# Tuning a nanobody against a putative ester cyclase

An asparagine on one of the target's helices sits amid all three binding loops (CDRs) of the starting nanobody, with a hydrophobic patch to one side and a strand edge to the other. The target is a putative ester cyclase from the Rhizobium/Agrobacterium group. Each effect comes from rating a predicted interface, so structures and outcomes alike are computed, not measured.

Target: MSTTNHPVVSGISEQDLQTLIRFYNAFAGQPDVLDECVTPDWQDIPLAPGQASGREGMKPLIKGFGAVFDDLKVEVLDVIGGPGRAAVRAVITGRHVAEWFGVPATGREFSLAIHEFHTLENGMLTRTYHMEDWMGWFAQVRAQPGAQAGE

Starting nanobody: EVQLVESGGGLVQAGDSLRLSCTASGRTFFIYYMAWFRQAPGKEREFVSVINTVSGDTDYADSVRGRFSISADSAKNTVYLQMNSLKPEDTAVYYCAVDTVVSWKLPRPEKDYSHWGQGTQVTVSS

Predicted complex (target, then binder):
């Protein structure tokens, strides 16, 4: 076995690293962990359609992932931090098992790249800017074995 | 590199208790799950118990539920297995394992665990 598939972690305090560990744990079906890692008025930028602002607004979205994605996993790949700031590269994997973005269940496995920039104060997240490769997700769940990707 | 060291194994009588511990060292960032597996002579390695080190959620194999208790000290990257009411059938090498990927369900399959200790022998005589 290789000795090296650990996340690259640099420039971050132990306190802020533990906050990020809690944060990403929440997205695998543990929404109340957000109470330990984000402020009540935490800003998730952008909000998804229908998502209420703040910490409490994220909890229903996290709960909903379990109905749409089976075998959901979250892996942090890089963490680069500084005072009150962190950039995170992560990936979510799973299987598409219910309607999402207008696509009925396909049963397909997917890998979703995530890039996020966080602000932190006193060991708590206050703001997260995020981008996910949903176009890549569409390509993966709609692909047929041996078929070329559509244009 | 993550290194896992188990301790606390030994020879005990049926009905006795024993406490195992396992400490992770090295590159320990993002350890989400710590688990115990065991392998009896001539048998495949089997799941015993798991804990989510962040939430404290636990799970157990049916054969040990109610007798074994898993706990963790996240500040020390250490997991414990309290084994009560031991039976000869509990005789095995006990292995500690860690998983660094967050999962919706507590991970039970052996393949979900990326790092393993060398094991500690537990022998329960009748």
């Amino acid at each position: 076995m290789s000795t090296t598939n650990h996340p690259v972690v640099s420039g971050i305090s132990e306190q802020d690293l533990q906050t990020l560990i809690r944060f990403y744990n929440a997205f695998a079906g543990q929404p109340d962990v957000l109470d330990e890692c984000v402020t009540p008025d935490w800003q998730d930028i952008p909000l998804a359609p229908g998502q209420a602002s703040g910490r409490e607004g994220m909890k229903p979205l996290i709960k909903g992932f379990g109905a749409v994605f089976d075998d959901l996993k979250v892996e942090v790949l890089d963490v680069i931090g500084g005072p009150g700031r962190a950039a995170v590269r992560a990936v979510i994997t799973g299987r598409h098992v219910a309607e999402w973005f207008g696509v009925p269940a396909t049963g397909r496995e997917f890998s979703l790249a995530i890039h996020e920039f966080h602000t932190l104060e006193n060991g708590m997240l206050t703001r997260t800017y995020h981008m996910e490769d949903w176009m890549g997700w569409f390509a993966q769940v709609r692909a047929q074995p041996g078929a070329q990707a559509g244009e | 590199e993550v290194q896992l060291v188990e301790s606390g194994g030994g020879l005990v009588q049926a009905g006795d208790s024993l406490r195992l511990s396992c400490t992770a060292s090295g590159r320990t960032f993002f350890i989400y799950y710590m688990a115990w597996f065991r392998q009896a002579p001539g048998k495949e390695r089997e799941f015993v118990s798991v804990i989510n080190t962040v939430s404290g959620d636990t799970d157990y194999a049916d054969s040990v539920r109610g007798r074994f208790s898993i706990s963790a000290d996240s500040a020390k990257n250490t997991v414990y297995l309290q084994m009560n009411s031991l039976k000869p059938e509990d005789t095995a090498v006990y292995y500690c394992a860690v998983d660094t990927v967050v999962s919706w369900k507590l991970p039970r399959p052996e393949k979900d665990y990326s790092h393993w200790g060398q094991g500690t022998q537990v022998t329960v005589s009748s």

Numbering is sequential along each chain, not by an antibody scheme. That asparagine is target N25; residues not marked as the target's are the binder's. Each trial modifies the current lead, initially the starting design.

## The helix face and the strand edge

Introduced into the binder, R to K at position 27 and S to R at position 55 give a predicted affinity that is severely compromised. R27 in CDR1 only grazes target H6, and S55 in CDR2 grazes target N25 and Q30. The variant cannot be placed reliably, perhaps because arginine is too long for position 55.

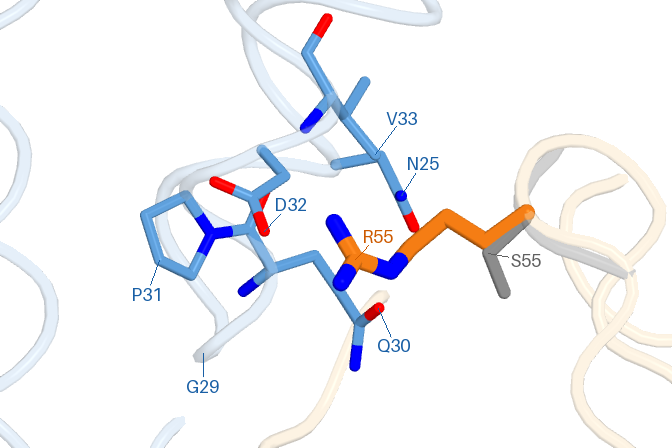
S to R at position 55, overlaid on the earlier pose near target N25 and Q30, with the old side chain gray, the new orange and the target blue. Dashes in these pictures mark polar contacts in a single prediction; the text follows the consensus of the predictions, so the two can differ.

Probably, F to P at position 30 and Y to F at position 32 leave the binder holding the target far less tightly, by prediction. In CDR1, F30 fills the patch of target P7, L17, I21, V76 and V79, while Y32 hydrogen-bonds to the backbone of target I21. No dependable pose emerges, plausibly because both a large nonpolar surface and a hydroxyl are gone.

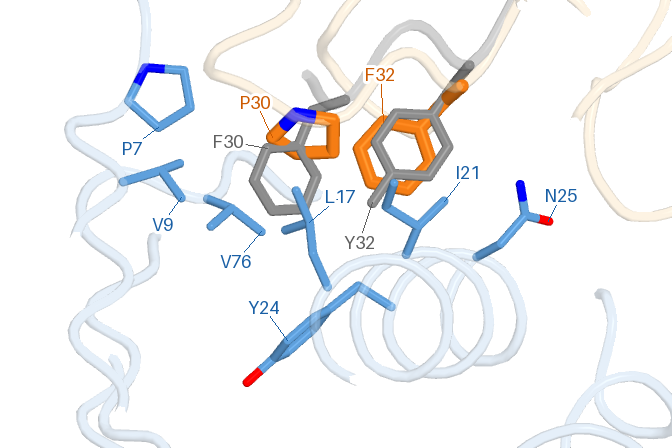
F to P at position 30 and Y to F at position 32, beside target L17, I21 and N25.

What V to I at position 102 and W to T at position 104 do to predicted binding is weaken it. Both CDR3 positions keep their backbone hydrogen bonds, to target V74 and L72 respectively. Threonine, however, loses tryptophan's contacts with target G29, F65 and G66, and N52 loses its bond to target N25. Backbone pairing alone seems insufficient.

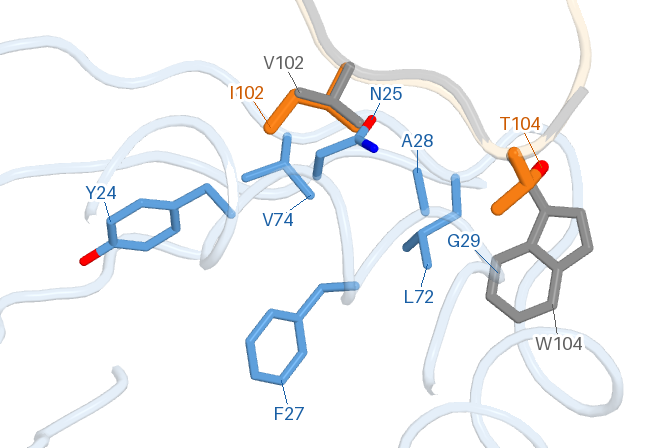
W to T at position 104 and V to I at position 102, near target A28, L72 and V74.

The variant with N to D at position 52 and S to D at position 103, modelled against the target, shows a large loss in affinity. N52 in CDR2 hydrogen-bonds to target N25, and S103 in CDR3 brushes target A28, L72 and K73. The new pose is uncertain; partly burying charges may be costly.

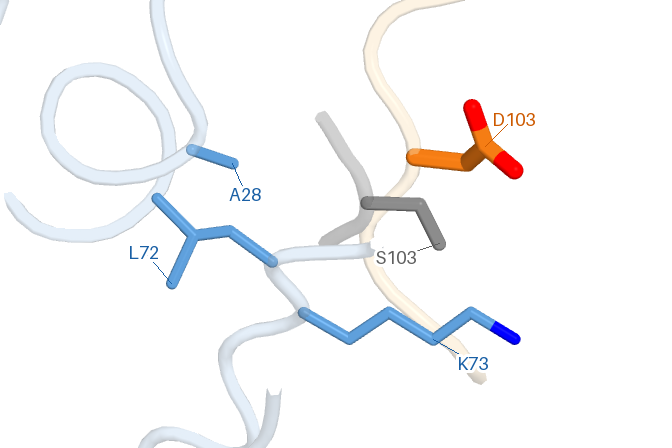
S to D at position 103, near target A28, L72 and K73.

Next come V to Y at position 54 and S to R at position 103. Predicted verdict: a heavy loss. V54 in CDR2 nestles against target R22, N25 and V33. Both replacements are much larger, so crowding could explain why no credible complex appears.

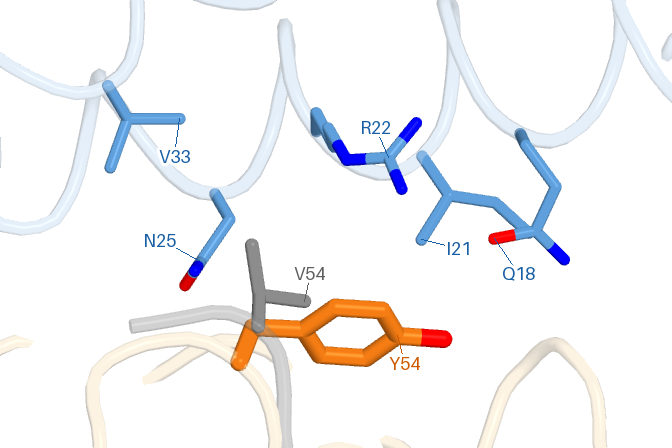
V to Y at position 54, near target R22, N25 and V33.

With Y to A at position 33 and V to L at position 102, the complex is expected to hold far less tightly than with the current lead. Y33 in CDR1 hardly reaches target N25, whereas V102 lies against target N25, A28 and V74. The pose is unresolved. Leucine lacks the beta branching that suits strand pairing, though Y33 might also support the loops.

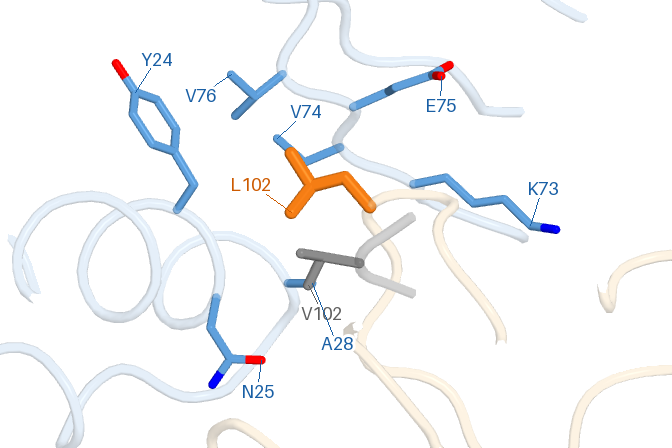
V to L at position 102, overlaid on the earlier pose near target N25, A28 and V74.

## The hydrophobic patch and its surroundings

Together, R to G at position 27 and F to I at position 29 give a predicted affinity that is badly compromised. F29 in CDR1 rests on target V9 and L17. With no trustworthy pose, one can only suspect that losing this ring, or loosening the loop with glycine, is responsible.

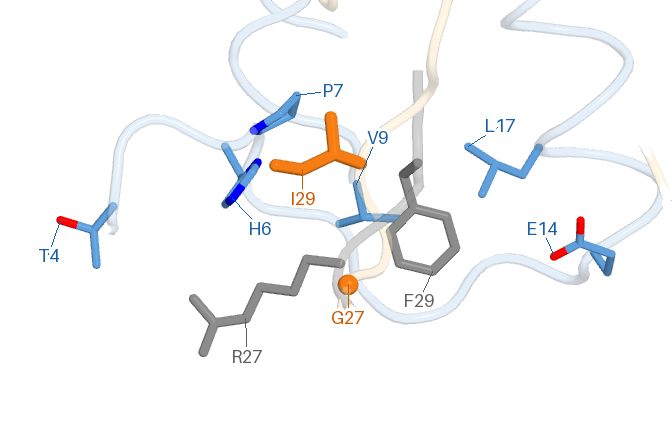
F to I at position 29 and R to G at position 27, overlaid on the earlier pose near target H6, V9 and L17.

F to G at position 30 and V to I at position 102 probably leave the binder gripping less tightly, according to the prediction. Glycine vacates the patch and merely skims target I21. F29 now reaches that residue and I102 adds target Y24, but these contacts apparently cannot replace the ring.

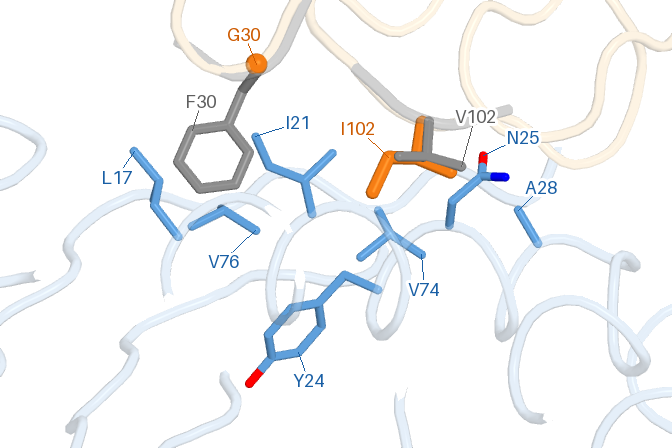
V to I at position 102 and F to G at position 30, near target I21, Y24 and V74.

The computed effect of F to W at position 29 and V to A at position 54 is to weaken binding. Tryptophan adds target P7 to its contacts, but alanine gives up target R22 and V33, and Y32 loses its bond to target I21. A gain in one place can come with losses elsewhere.

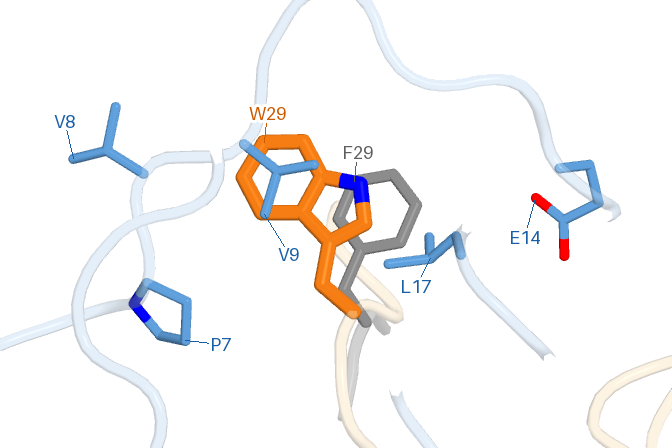
F to W at position 29, near target P7, V9 and L17.

The variant with S to Y at position 55 and V to H at position 101 shows a steep loss in predicted affinity. V101 in CDR3 lies against target K73 and E75, where valine's preference for strand geometry may help. The variant finds no convincing placement, and either ring could be at fault.

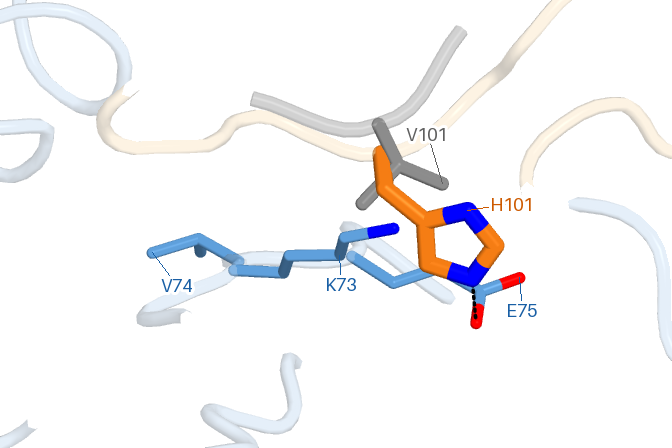
V to H at position 101, beside target K73, V74 and E75.

The next changes are F to I at position 30 and V to Y at position 101. Computed verdict: a large loss. The pose is unreliable, possibly because isoleucine cannot cover the patch as F30 does, or because tyrosine fits poorly between target K73 and E75.

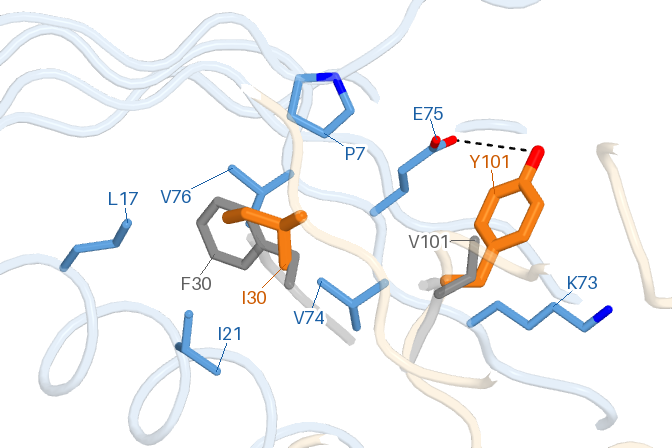
F to I at position 30 and V to Y at position 101, near target I21, K73 and E75.

With F to Y at position 29 and T to V at position 53, the complex is predicted to hold more tightly, and this variant becomes the current lead. Y29 keeps the contacts with target V9 and L17, while position 53 in CDR2 has no steady target contact before or after. These contacts do not explain the gain.

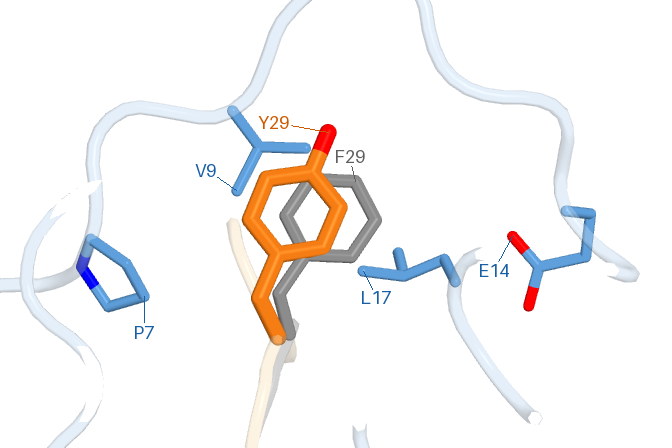
F to Y at position 29, near target V9 and L17.

## The polar rim and the loops beside it

Introduced together, S to T at position 103 and H to D at position 115 give a sharply compromised predicted affinity. In the current lead, S103 hydrogen-bonds to target K73; threonine only leans on it. D115 in CDR3 gains a bond to target H6, where H115 had no steady contact. The extra methyl or the new charge may be unwelcome.

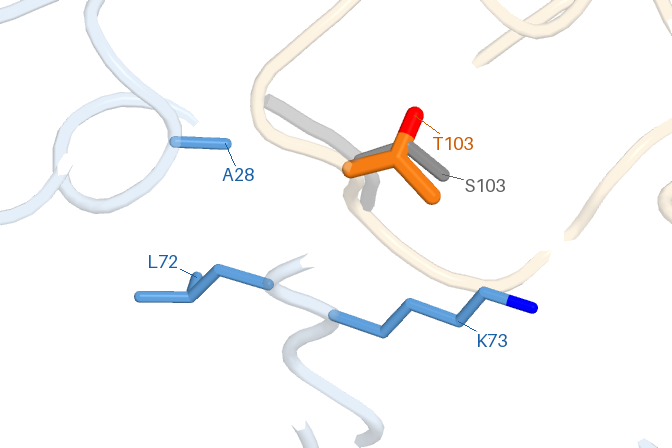
S to T at position 103, near target A28, L72 and K73.

In the prediction, S to D at position 55 and L to P at position 106 leave the binder holding much more tightly, and both carry forward. D55 turns a glancing contact into a hydrogen bond with target N25, whose amide suits a short acceptor. P106 makes no steady target contact, nor did L106, but it may stiffen CDR3. Either change could contribute.

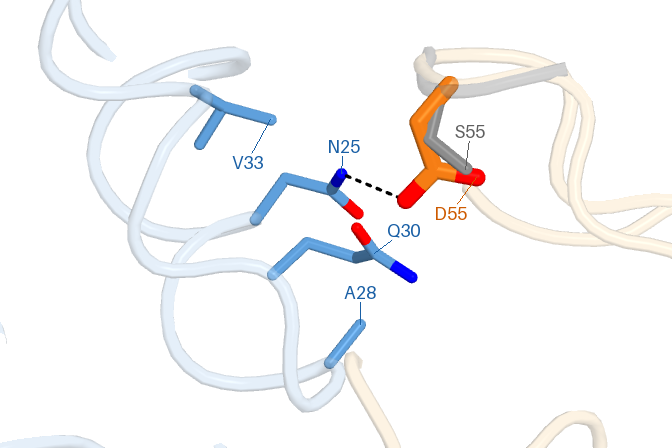
S to D at position 55, near target N25 and Q30.

What D to T at position 99 and K to R at position 111 do to modelled binding is strengthen it, and both join the current lead. Neither CDR3 position contacts the target steadily, before or after. V102 even loses contact with target N25, and S103 its bond to target K73, so any benefit is presumably indirect.

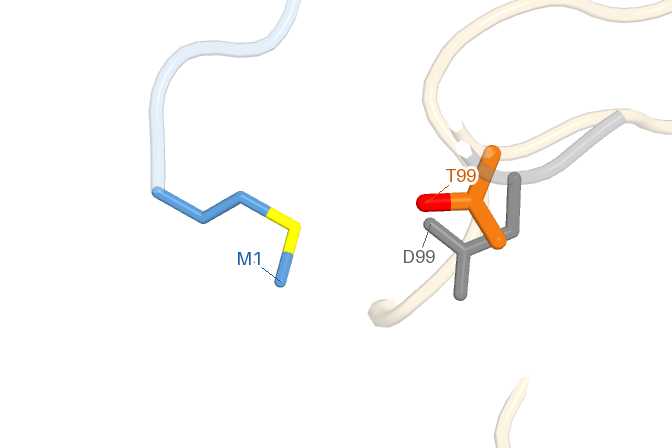
D to T at position 99, with target M1.

The variant with F to S at position 30 and V to F at position 102 shows a large loss in computed affinity. Serine puts a small polar group at the hydrophobic patch, while phenylalanine may overfill V102's place against target F27, A28 and V74. No firm pose results.

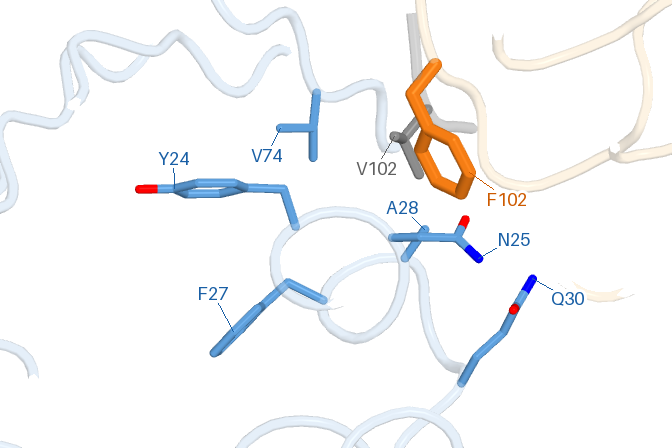
V to F at position 102, near target F27, A28 and V74.

Next are Y to F at position 32 and D to I at position 112. Predicted verdict: a major loss. F32 still lies against target I21 and N25 but cannot form the hydrogen bond. I112 in CDR3 touches target K73 without the former salt bridge. Nonpolar contact seems a poor substitute for these polar links.

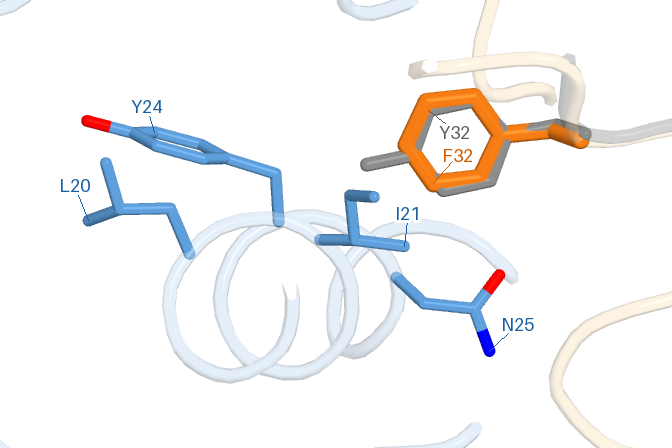
Y to F at position 32, near target I21 and N25.

With N to T at position 52 and S to L at position 114, the complex is predicted to hold far less tightly than with the current lead. Threonine may be too short for N52's bond to target N25, and leucine too bulky where S114 in CDR3 meets target T3. The pose is too uncertain to tell.

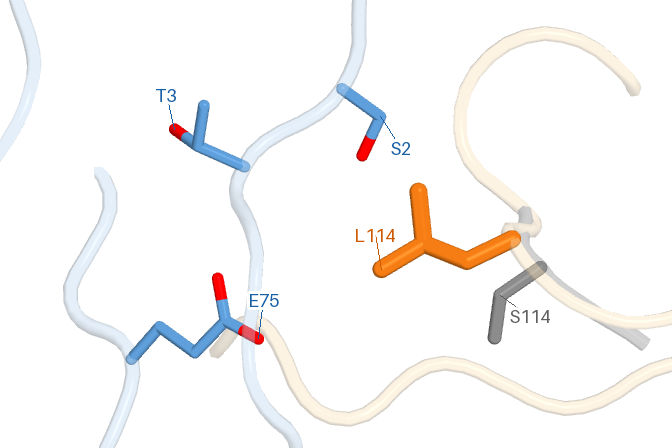
S to L at position 114, near target S2, T3 and E75.

## The whole interface

The best design carries Y29, V53, D55, T99, P106 and R111. It has a confidently modelled interface and is predicted to bind far better than the start.

Final nanobody: EVQLVESGGGLVQAGDSLRLSCTASGRTYFIYYMAWFRQAPGKEREFVSVINVVDGDTDYADSVRGRFSISADSAKNTVYLQMNSLKPEDTAVYYCAVTTVVSWKPPRPERDYSHWGQGTQVTVSS

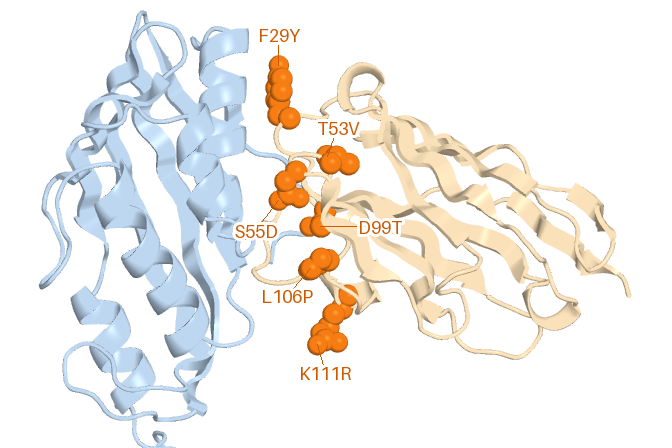
The final complex, with the target pale blue, the binder pale orange and the changed side chains as orange spheres.

Changes came in pairs, so single-position lessons are inferences. The predictions favor F30 on the hydrophobic patch, with Y29 alongside and Y32's hydroxyl reaching the backbone of target I21. Around target N25, they favor short hydrogen-bonding side chains, N52 and D55, with a compact V54.

Along the target's strand edge, they favor valines at 101 and 102, a small S103, a broad W104 and an acidic D112 facing target K73. They disfavor replacing F30, shrinking W104, adding bulk at 54, 55 or 101 to 103, and removing the polar groups at 32 and 112. Loop positions without steady target contact are worth exploring, since every predicted gain includes a change at one.